Student: The target is an NADPH flavin reductase from Actinomycetes, possibly just one domain of it: MPRPVSAPTEEADIRPLMASFPSGVSVVTALDAHGTPRGMTCSSLASVALSPPTLVVCLRNGSPTLDAAVNSGRFALNLLHEEARSVSDLFASAVPDRFARADWRLPLGAGGPHLTEAAHATADCAVARTVVIGDHTAVFGEVLRVTVAESAPDPLLYGRRQYGSWSAAAARVPGASPVPAAASDGVGHGRG

The starting design is a 64-residue minibinder: MRRRRSIYVFEFGDVEFYFDERGYFVDEESSRALREFYNSLDEKSRAEFVKAYFRLYDEEVRRR

Computed backbone of the complex, before any changes:
């Protein structure tokens, strides 16, 4: 249906902009009212405040993960490492048995399942506030605890409509060759 | 790997789970055991588990 030419009535398409803004990849997890694990891949993460420590994620309305987080007042944010692309795809899908196909644990204080094998870091959050904007809800979470994996690989990246890896991306940065770190230089390219 | 010293105990039915002062499992076996136990529960019991589990953390761990 044509739009009037006298006013800018067409909605801007933000997808080309956001594709040009690479990010890490996360999976938000929660337990629903029946204790069923819920989770979805999410890249709409931002740090909001330091005191209290607060982050925000934006989840589509109607998602079981959003409903679980709001109902329980808790969620976990799992930052995926570069070897966990398949977990990102799994939690972006509608596959009903996702939690049977991913390793997960539930330590005391977890806001939802920790994807222990796939994540290099996890935050356990209490829902502080939610704001509905159009077809999404911004969920503000006060961070209660951060868990960093002891031997996690580098983070998984997403940008330009494709996955990337930190190790490959970092190797392409122009600049100084790796300085021997107190005599260390075992790599054949410019990453440190 | 050495087992961490336990500070907190979560009891549910006949089963006990032990955690350090920050809420982490004392060992990997305990971590898997809780997941397996949780998966064995029906919906009602899982809902009761979660309610008691969040309460323990909020009242005993977070408020230290």
């Amino acid at each position: 249906m044509p739009r009037p030419v006298s006013a800018p009535t067409e909605e801007a398409d933000i997808r080309p902009l956001m594709a040009s803004f690479p990010s890490g990849v996360s999976v938000v997890t929660a337990l629903d009212a029946h204790g069923t694990p819920r989770g979805m891949t999410c890249s709409s993460l931002a740090s909001v405040a330091l005191s209290p420590p607060t982050l925000v994620v934006c989840l589509r309305n109607g998602s079981p993960t959003l409903d679980a987080a709001v109902n329980s007042g808790r969620f976990a944010l799992n930052l995926l490492h570069e070897e966990a692309r398949s977990v990102s795809d799994l939690f972006a899908s509608a596959v009903p048995d996702r939690f049977a196909r991913a390793d997960w644990r539930l330590p005391l204080g977890a806001g939802g399942p920790h994807l222990t094998e796939a994540a290099h870091a996890t935050a356990d959050c209490a829902v502080a506030r939610t704001v509905v904007i159009g077809d999404h809800t911004a969920v503000f979470g006060e961070v209660l605890r951060v868990t960093v994996a002891e031997s996690a690989p580098d983070p998984l990246l997403y940008g330009r409509r494709q996955y990337g890896s930190w190790s490959a991306a970092a190797a392409r940065v122009p600049g100084a060759s790796p300085v021997p770190a107190a005599a260390s230089d075992g790599v054949g390219h410019g990453r440190g | 790997m050495r087992r961490r010293r336990s500070i907190y105990v979560f009891e549910f039915g006949d089963v006990e789970f032990y955690f350090d002062e920050r809420g982490y499992f004392v060992d990997e076996e305990s971590s898997r055991a809780l997941r397996e136990f949780y998966n064995s529960l029906d919906e009602k019991s899982r809902a009761e588990f979660v309610k008691a589990y969040f309460r323990l953390y909020d009242e005993e761990v977070r408020r230290r």

How does it sit on the target?

Tutor: Every structure and binding outcome here is computed rather than measured. The binder's Phe19, Phe25, Tyr53 and Tyr57 gather around the target loop from Leu106 to Gly109, while its Tyr24 lies against the target strand from Arg145 to Thr147. Its first helix meets target Asp103, Trp104 and Arg105, and its second reaches from target His34 to Arg74.

Student: The first round changes tyrosine 53 to glutamate. In the binder's second helix, this tyrosine lies against target Leu106, Pro107 and Leu108, hydrogen-bonding to both leucine backbones. Is the variant expected to bind less well than the starting design?

Tutor: Yes, it is predicted to bind much less well. Glutamate touches target Leu108 and bonds to the Gly109 backbone, but the binder shifts, and its Tyr24 and Phe25 lose contacts. A charge may be poorly accommodated beside this nonpolar loop.

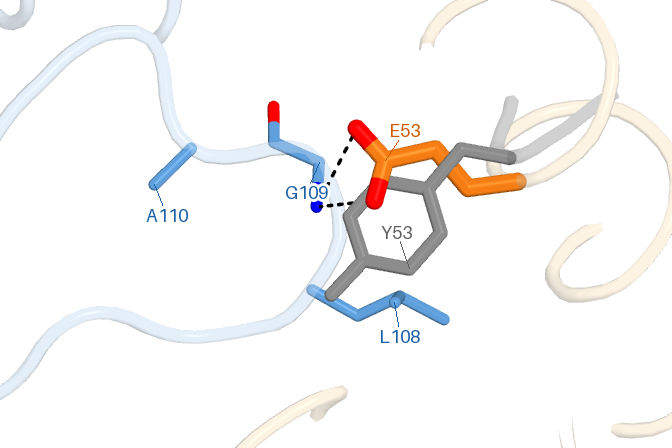
Tyrosine 53 to glutamate near target Leu108 and Gly109, with the old binder laid onto the new pose, the old side chain gray, the new orange and target residues blue. Dashes in these pictures mark polar contacts in a single prediction; the discussion ignores those that don't recur across predictions.

Student: Binder Tyr24, in a loop, rests on target Arg145 and Thr147 and hydrogen-bonds to Thr147 and the Val146 backbone. Is tyrosine 24 to aspartate predicted to be neutral?

Tutor: No, it is predicted to be very detrimental. Aspartate only grazes target Pro107, although binder Tyr8 gains contact with target Leu108. The short side chain probably cannot replace the ring's packing and bonds along the strand.

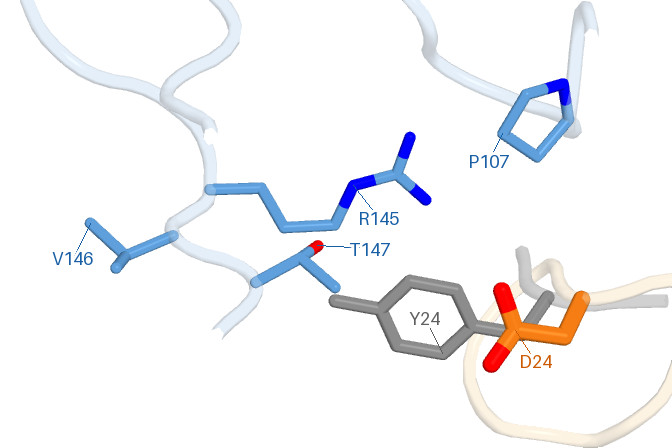
Tyrosine 24 to aspartate, with target Pro107 and Arg145 to Thr147.

Student: Binder Met1 has no steady target contact. What is expected of methionine 1 to tyrosine, relative to the parent sequence?

Tutor: Binding is predicted to be greatly impaired. No reliable placement emerges, and the contacts do not explain why.

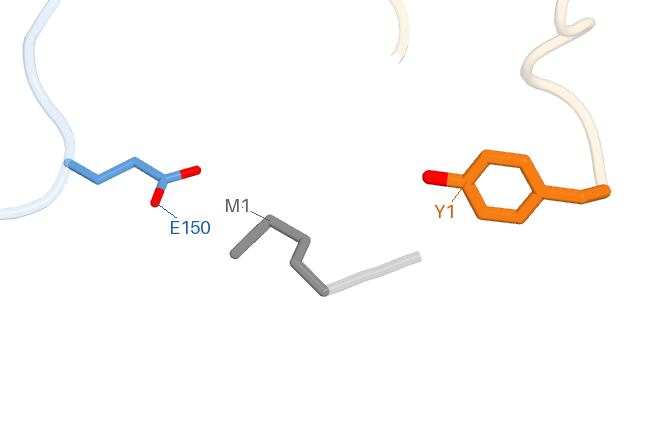
Methionine 1 to tyrosine, laid onto the earlier pose, with target Glu150.

Student: Ala47, in the binder's second helix, brushes target Ala33 and His34. Would skipping alanine 47 to lysine mean missing a predicted improvement?

Tutor: No, predicted binding declines sharply, and the binder's position becomes uncertain. There may be little room for a larger residue beside that target loop.

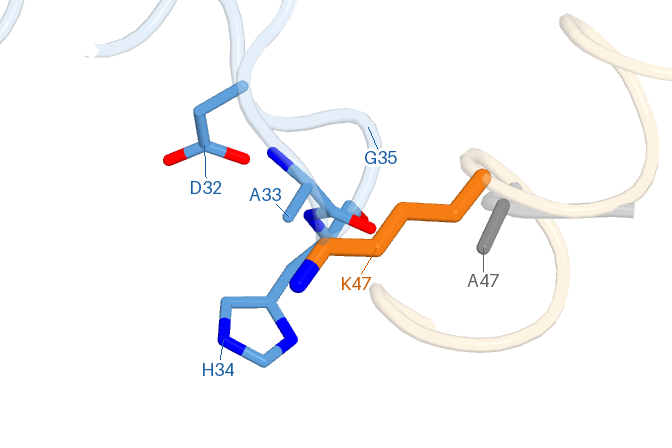
Alanine 47 to lysine, laid onto the earlier pose, with target Asp32 to Gly35.

Student: Asn39, in the binder's first helix, leans on target Trp104. Does asparagine 39 to glycine make the modelled association less stable?

Tutor: Yes, far less stable in the prediction, with no dependable arrangement. Glycine removes the contacting side chain and may also loosen the helix.

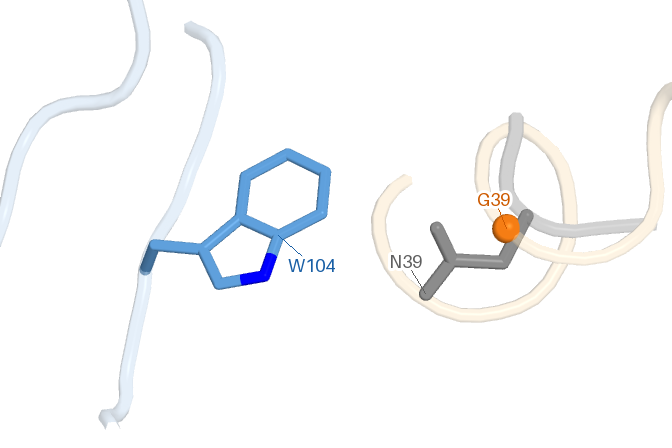
Asparagine 39 to glycine, laid onto the earlier pose, with target Trp104.

Student: Back at the binder alanine beside target Ala33 and His34, is alanine 47 to asparagine expected to gain or lose affinity?

Tutor: It is expected to lose a great deal, and its contacts cannot be assigned. Lysine and uncharged asparagine fare alike, which suggests that size matters here more than charge.

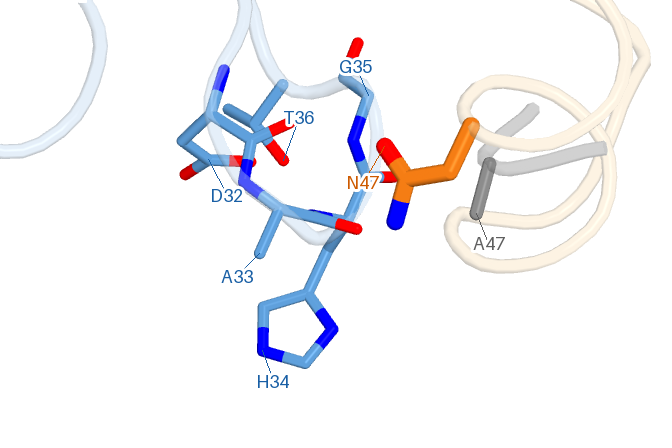
Alanine 47 to asparagine, laid onto the earlier pose, with target Asp32 to Thr36.

Student: Glu43, early in the binder's second helix, touches target His34. Is the glutamate 43 to aspartate variant expected to bind less well than the parent sequence?

Tutor: No, it is predicted to bind better, and it becomes the parent sequence. Aspartate still touches target His34. The same charge on a shorter side chain may fit better or steady the start of the helix, but the contacts alone do not explain the gain.

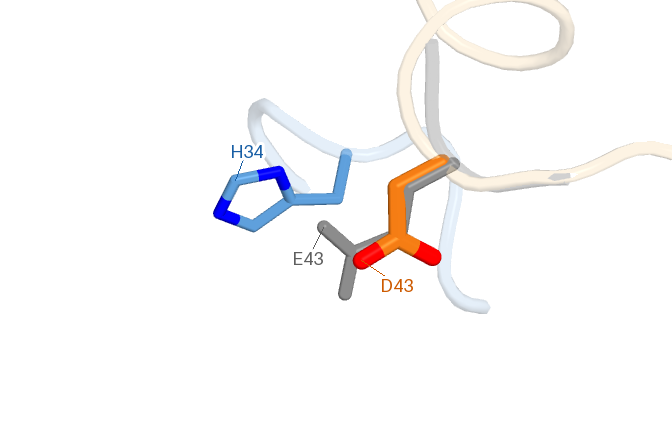
Glutamate 43 to aspartate, with target His34.

Student: Tyr38, in the binder's first helix, contacts target Gly35 and Leu106 and hydrogen-bonds to the Gly35 backbone. Is tyrosine 38 to leucine predicted to be a neutral mutation?

Tutor: No, it is computed to be strongly detrimental, leaving no trustworthy pose. Leucine is nonpolar, but it lacks the hydroxyl for that bond and probably the reach to span both target loops.

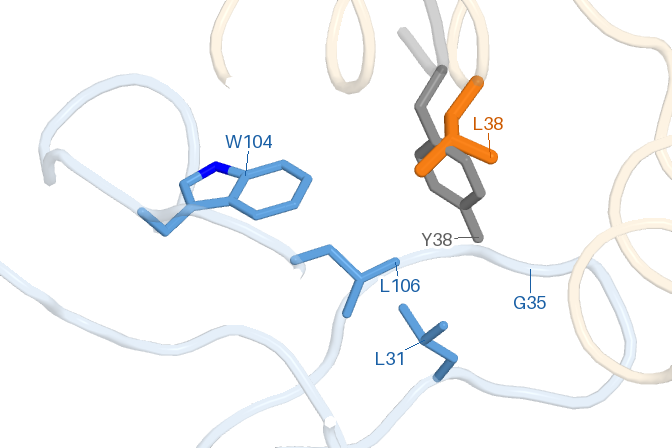
Tyrosine 38 to leucine, with target Leu31, Gly35, Trp104 and Leu106.

Student: Asp58, in the binder's second helix, forms a salt bridge with target Arg74. Give me the expected outcome of aspartate 58 to glutamate.

Tutor: Binding is expected to fall far below that of the parent sequence, and the docking is uncertain. The charge is unchanged, so the salt bridge may depend on side-chain length.

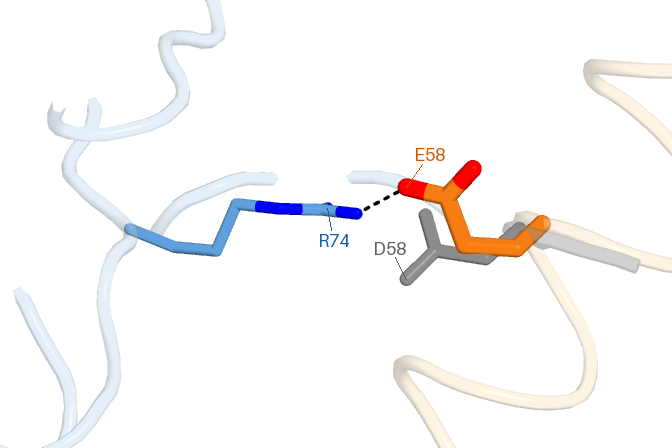
Aspartate 58 to glutamate, with target Arg74.

Student: Binder Tyr53 still lies along target Leu106 to Leu108, bonding to the backbone. Would passing over tyrosine 53 to serine mean missing a predicted gain?

Tutor: Yes, it is predicted to bind better, and it joins Asp43 in the parent sequence. Serine hydrogen-bonds to the target's Gly109 backbone. Binder Phe10 now reaches target Leu108, binder Phe54 meets target Gly109, and binder Arg22 bonds to the target's Val146 backbone. Glutamate also bonds to Gly109, so the benefit probably comes from a small, uncharged residue letting its neighbours close in.

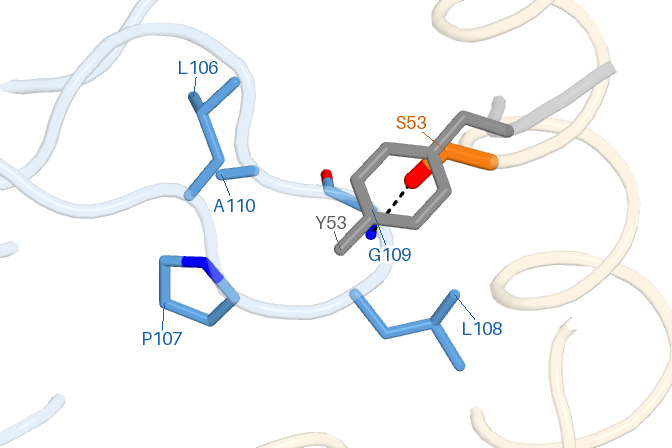
Tyrosine 53 to serine, with target Leu106 to Ala110.

Student: Besides that Val146 bond, the binder's loop residue Arg22 bonds through its own backbone to target Arg145. Does arginine 22 to asparagine destabilize the predicted association?

Tutor: No, modelled stability is about the same, and the parent sequence keeps arginine. Asparagine retains the bond to target Arg145 and loses the one to Val146, which therefore seems dispensable.

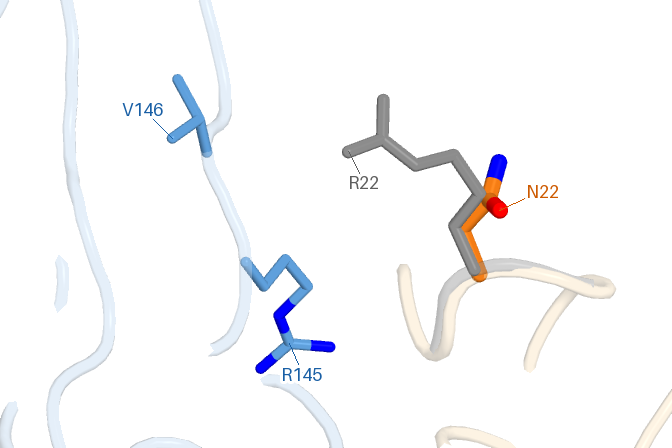
Arginine 22 to asparagine, with target Arg145 and Val146.

Student: Phe54, in the binder's second helix, sits against target Arg74 and Gly109. Is phenylalanine 54 to tyrosine expected to gain or lose affinity?

Tutor: Likely neither; predicted affinity holds, and phenylalanine stays. Tyrosine touches the same residues, so the ring appears to do the work, with little added by the hydroxyl.

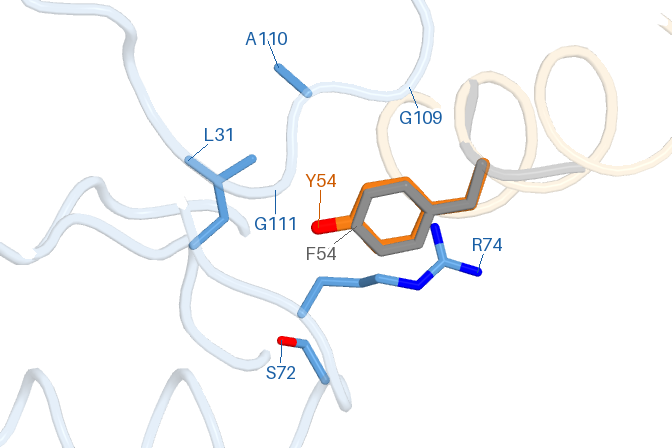
Phenylalanine 54 to tyrosine, with target residues including Arg74 and Gly109.

Student: This round changes tyrosine 24 to leucine, where the binder packs and hydrogen-bonds along target Arg145 to Thr147. Would this variant be expected to bind less well than the parent sequence?

Tutor: Yes, it is predicted to bind far less well, with no clear placement. Neither aspartate nor leucine substitutes, suggesting that this strand favors tyrosine's combination of a broad ring and a hydroxyl.

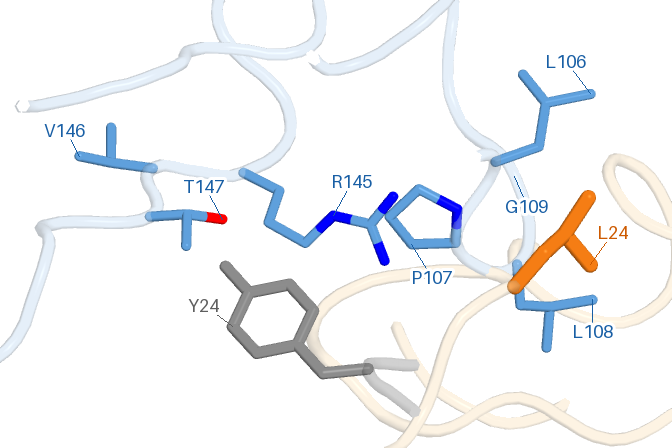
Tyrosine 24 to leucine, laid onto the earlier pose, with target Leu106 to Gly109 and Arg145 to Thr147.

Student: Tyr57, in the binder's second helix, covers target Leu108, Gly109 and Arg145. Is tyrosine 57 to aspartate neutral for computed binding?

Tutor: No, the prediction is a large loss, and the complex is poorly defined. A short, charged side chain probably cannot cover this surface, even with an arginine nearby.

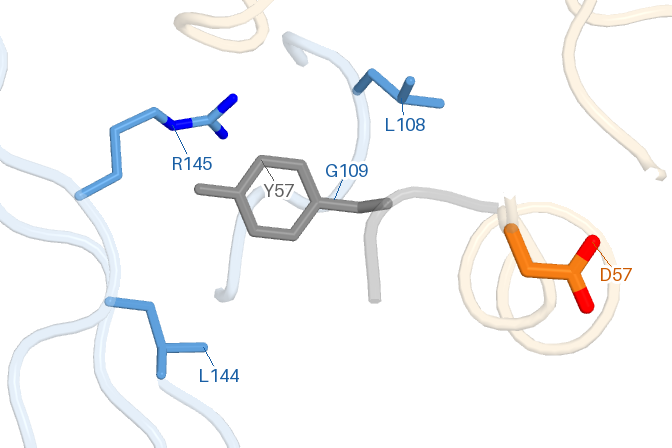
Tyrosine 57 to aspartate, laid onto the earlier pose, with target Leu108, Gly109, Leu144 and Arg145.

Student: Starting from those same tyrosine contacts, what is expected of tyrosine 57 to phenylalanine?

Tutor: Predicted binding is comparable, so the parent sequence stands. Phenylalanine keeps the contacts and adds target Leu144, while binder Gly23 gains a backbone bond to target Arg145. Taken with aspartate, this suggests that the ring matters and the hydroxyl is optional.

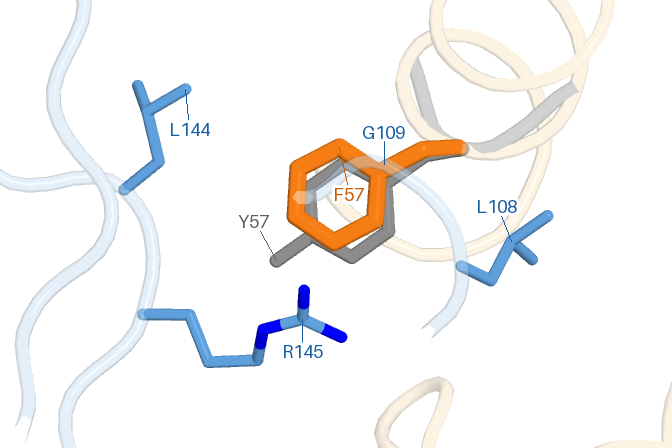
Tyrosine 57 to phenylalanine, with target Leu108, Gly109, Leu144 and Arg145.

Student: Arg35, in the binder's first helix, forms a salt bridge with target Asp103, lies against Trp104 and bonds to its backbone, close to the target's like-charged Arg105. Would omitting arginine 35 to tyrosine mean missing a design predicted to bind better?

Tutor: No, computed binding drops steeply, and no convincing pose remains. Losing the salt bridge, and perhaps the backbone bond, probably outweighs any relief from repulsion.

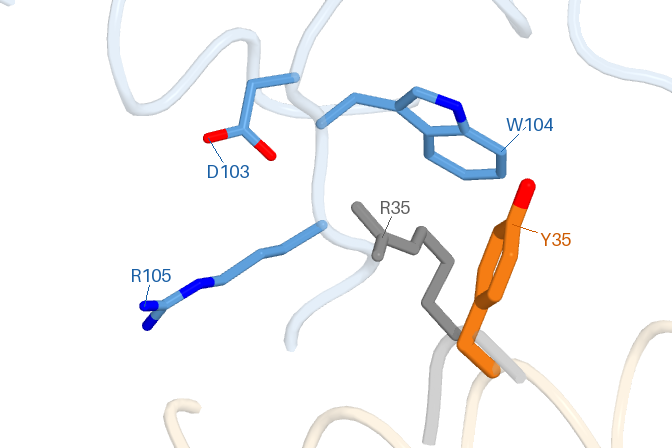
Arginine 35 to tyrosine, with target Asp103, Trp104 and Arg105.

Student: Returning to the binder's salt bridge with target Arg74, does aspartate 58 to proline make the modelled association less stable?

Tutor: Yes, it is predicted to be much less stable, with the interface unresolved. Proline removes the charge and may distort the helix. Since glutamate also fares badly, geometry seems important here.

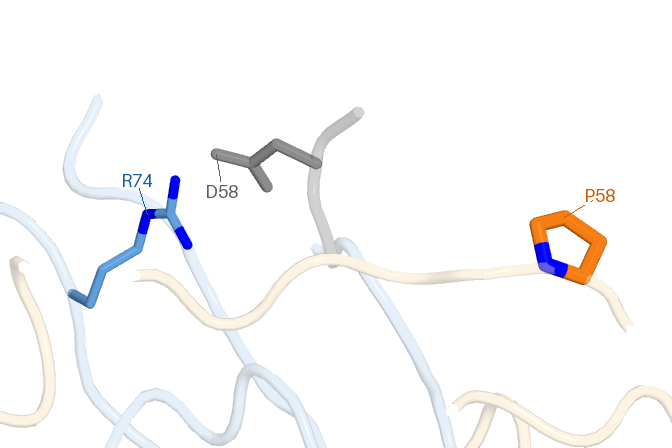
Aspartate 58 to proline, laid onto the earlier pose, with target Arg74.

Student: Which design comes out best overall?

Tutor: The one carrying glutamate 43 to aspartate and tyrosine 53 to serine. It is predicted to bind far better than the start, with a confidently modelled interface: MRRRRSIYVFEFGDVEFYFDERGYFVDEESSRALREFYNSLDDKSRAEFVKASFRLYDEEVRRR

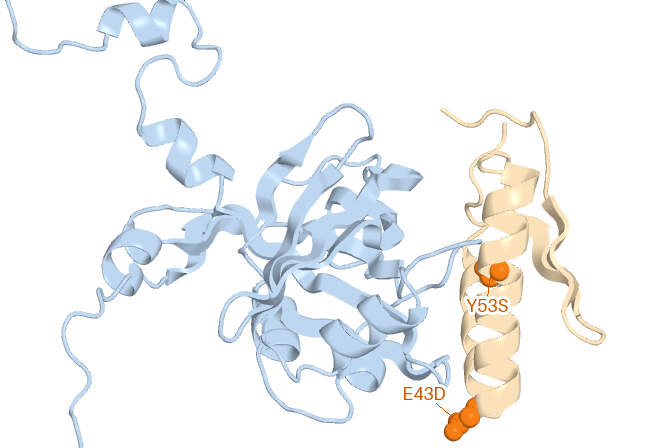
The final complex, with the target pale blue, the binder pale orange and the binder's Asp43 and Ser53 side chains as orange spheres.

Student: What does this target want from a binder?

Tutor: The predictions favor aromatic packing around the target's Leu106 to Gly109 loop, with a small, uncharged serine at binder position 53 and either phenylalanine or tyrosine at 54 and 57. They favor tyrosine at binder positions 24 and 38, where it both packs and bonds to target backbone. Around these, they prefer binder Arg35 facing target Asp103, and aspartate over glutamate at 43 and 58, facing target His34 and Arg74. Binder position 22 accepts arginine or asparagine, both bonding through the backbone.

They disfavor the acidic replacements tried at binder positions 24, 53 and 57, leucine at 24 or 38, larger residues at 47, and helix breakers at 39 and 58. Tyrosine at position 1 is also disfavored, for no reason the contacts reveal.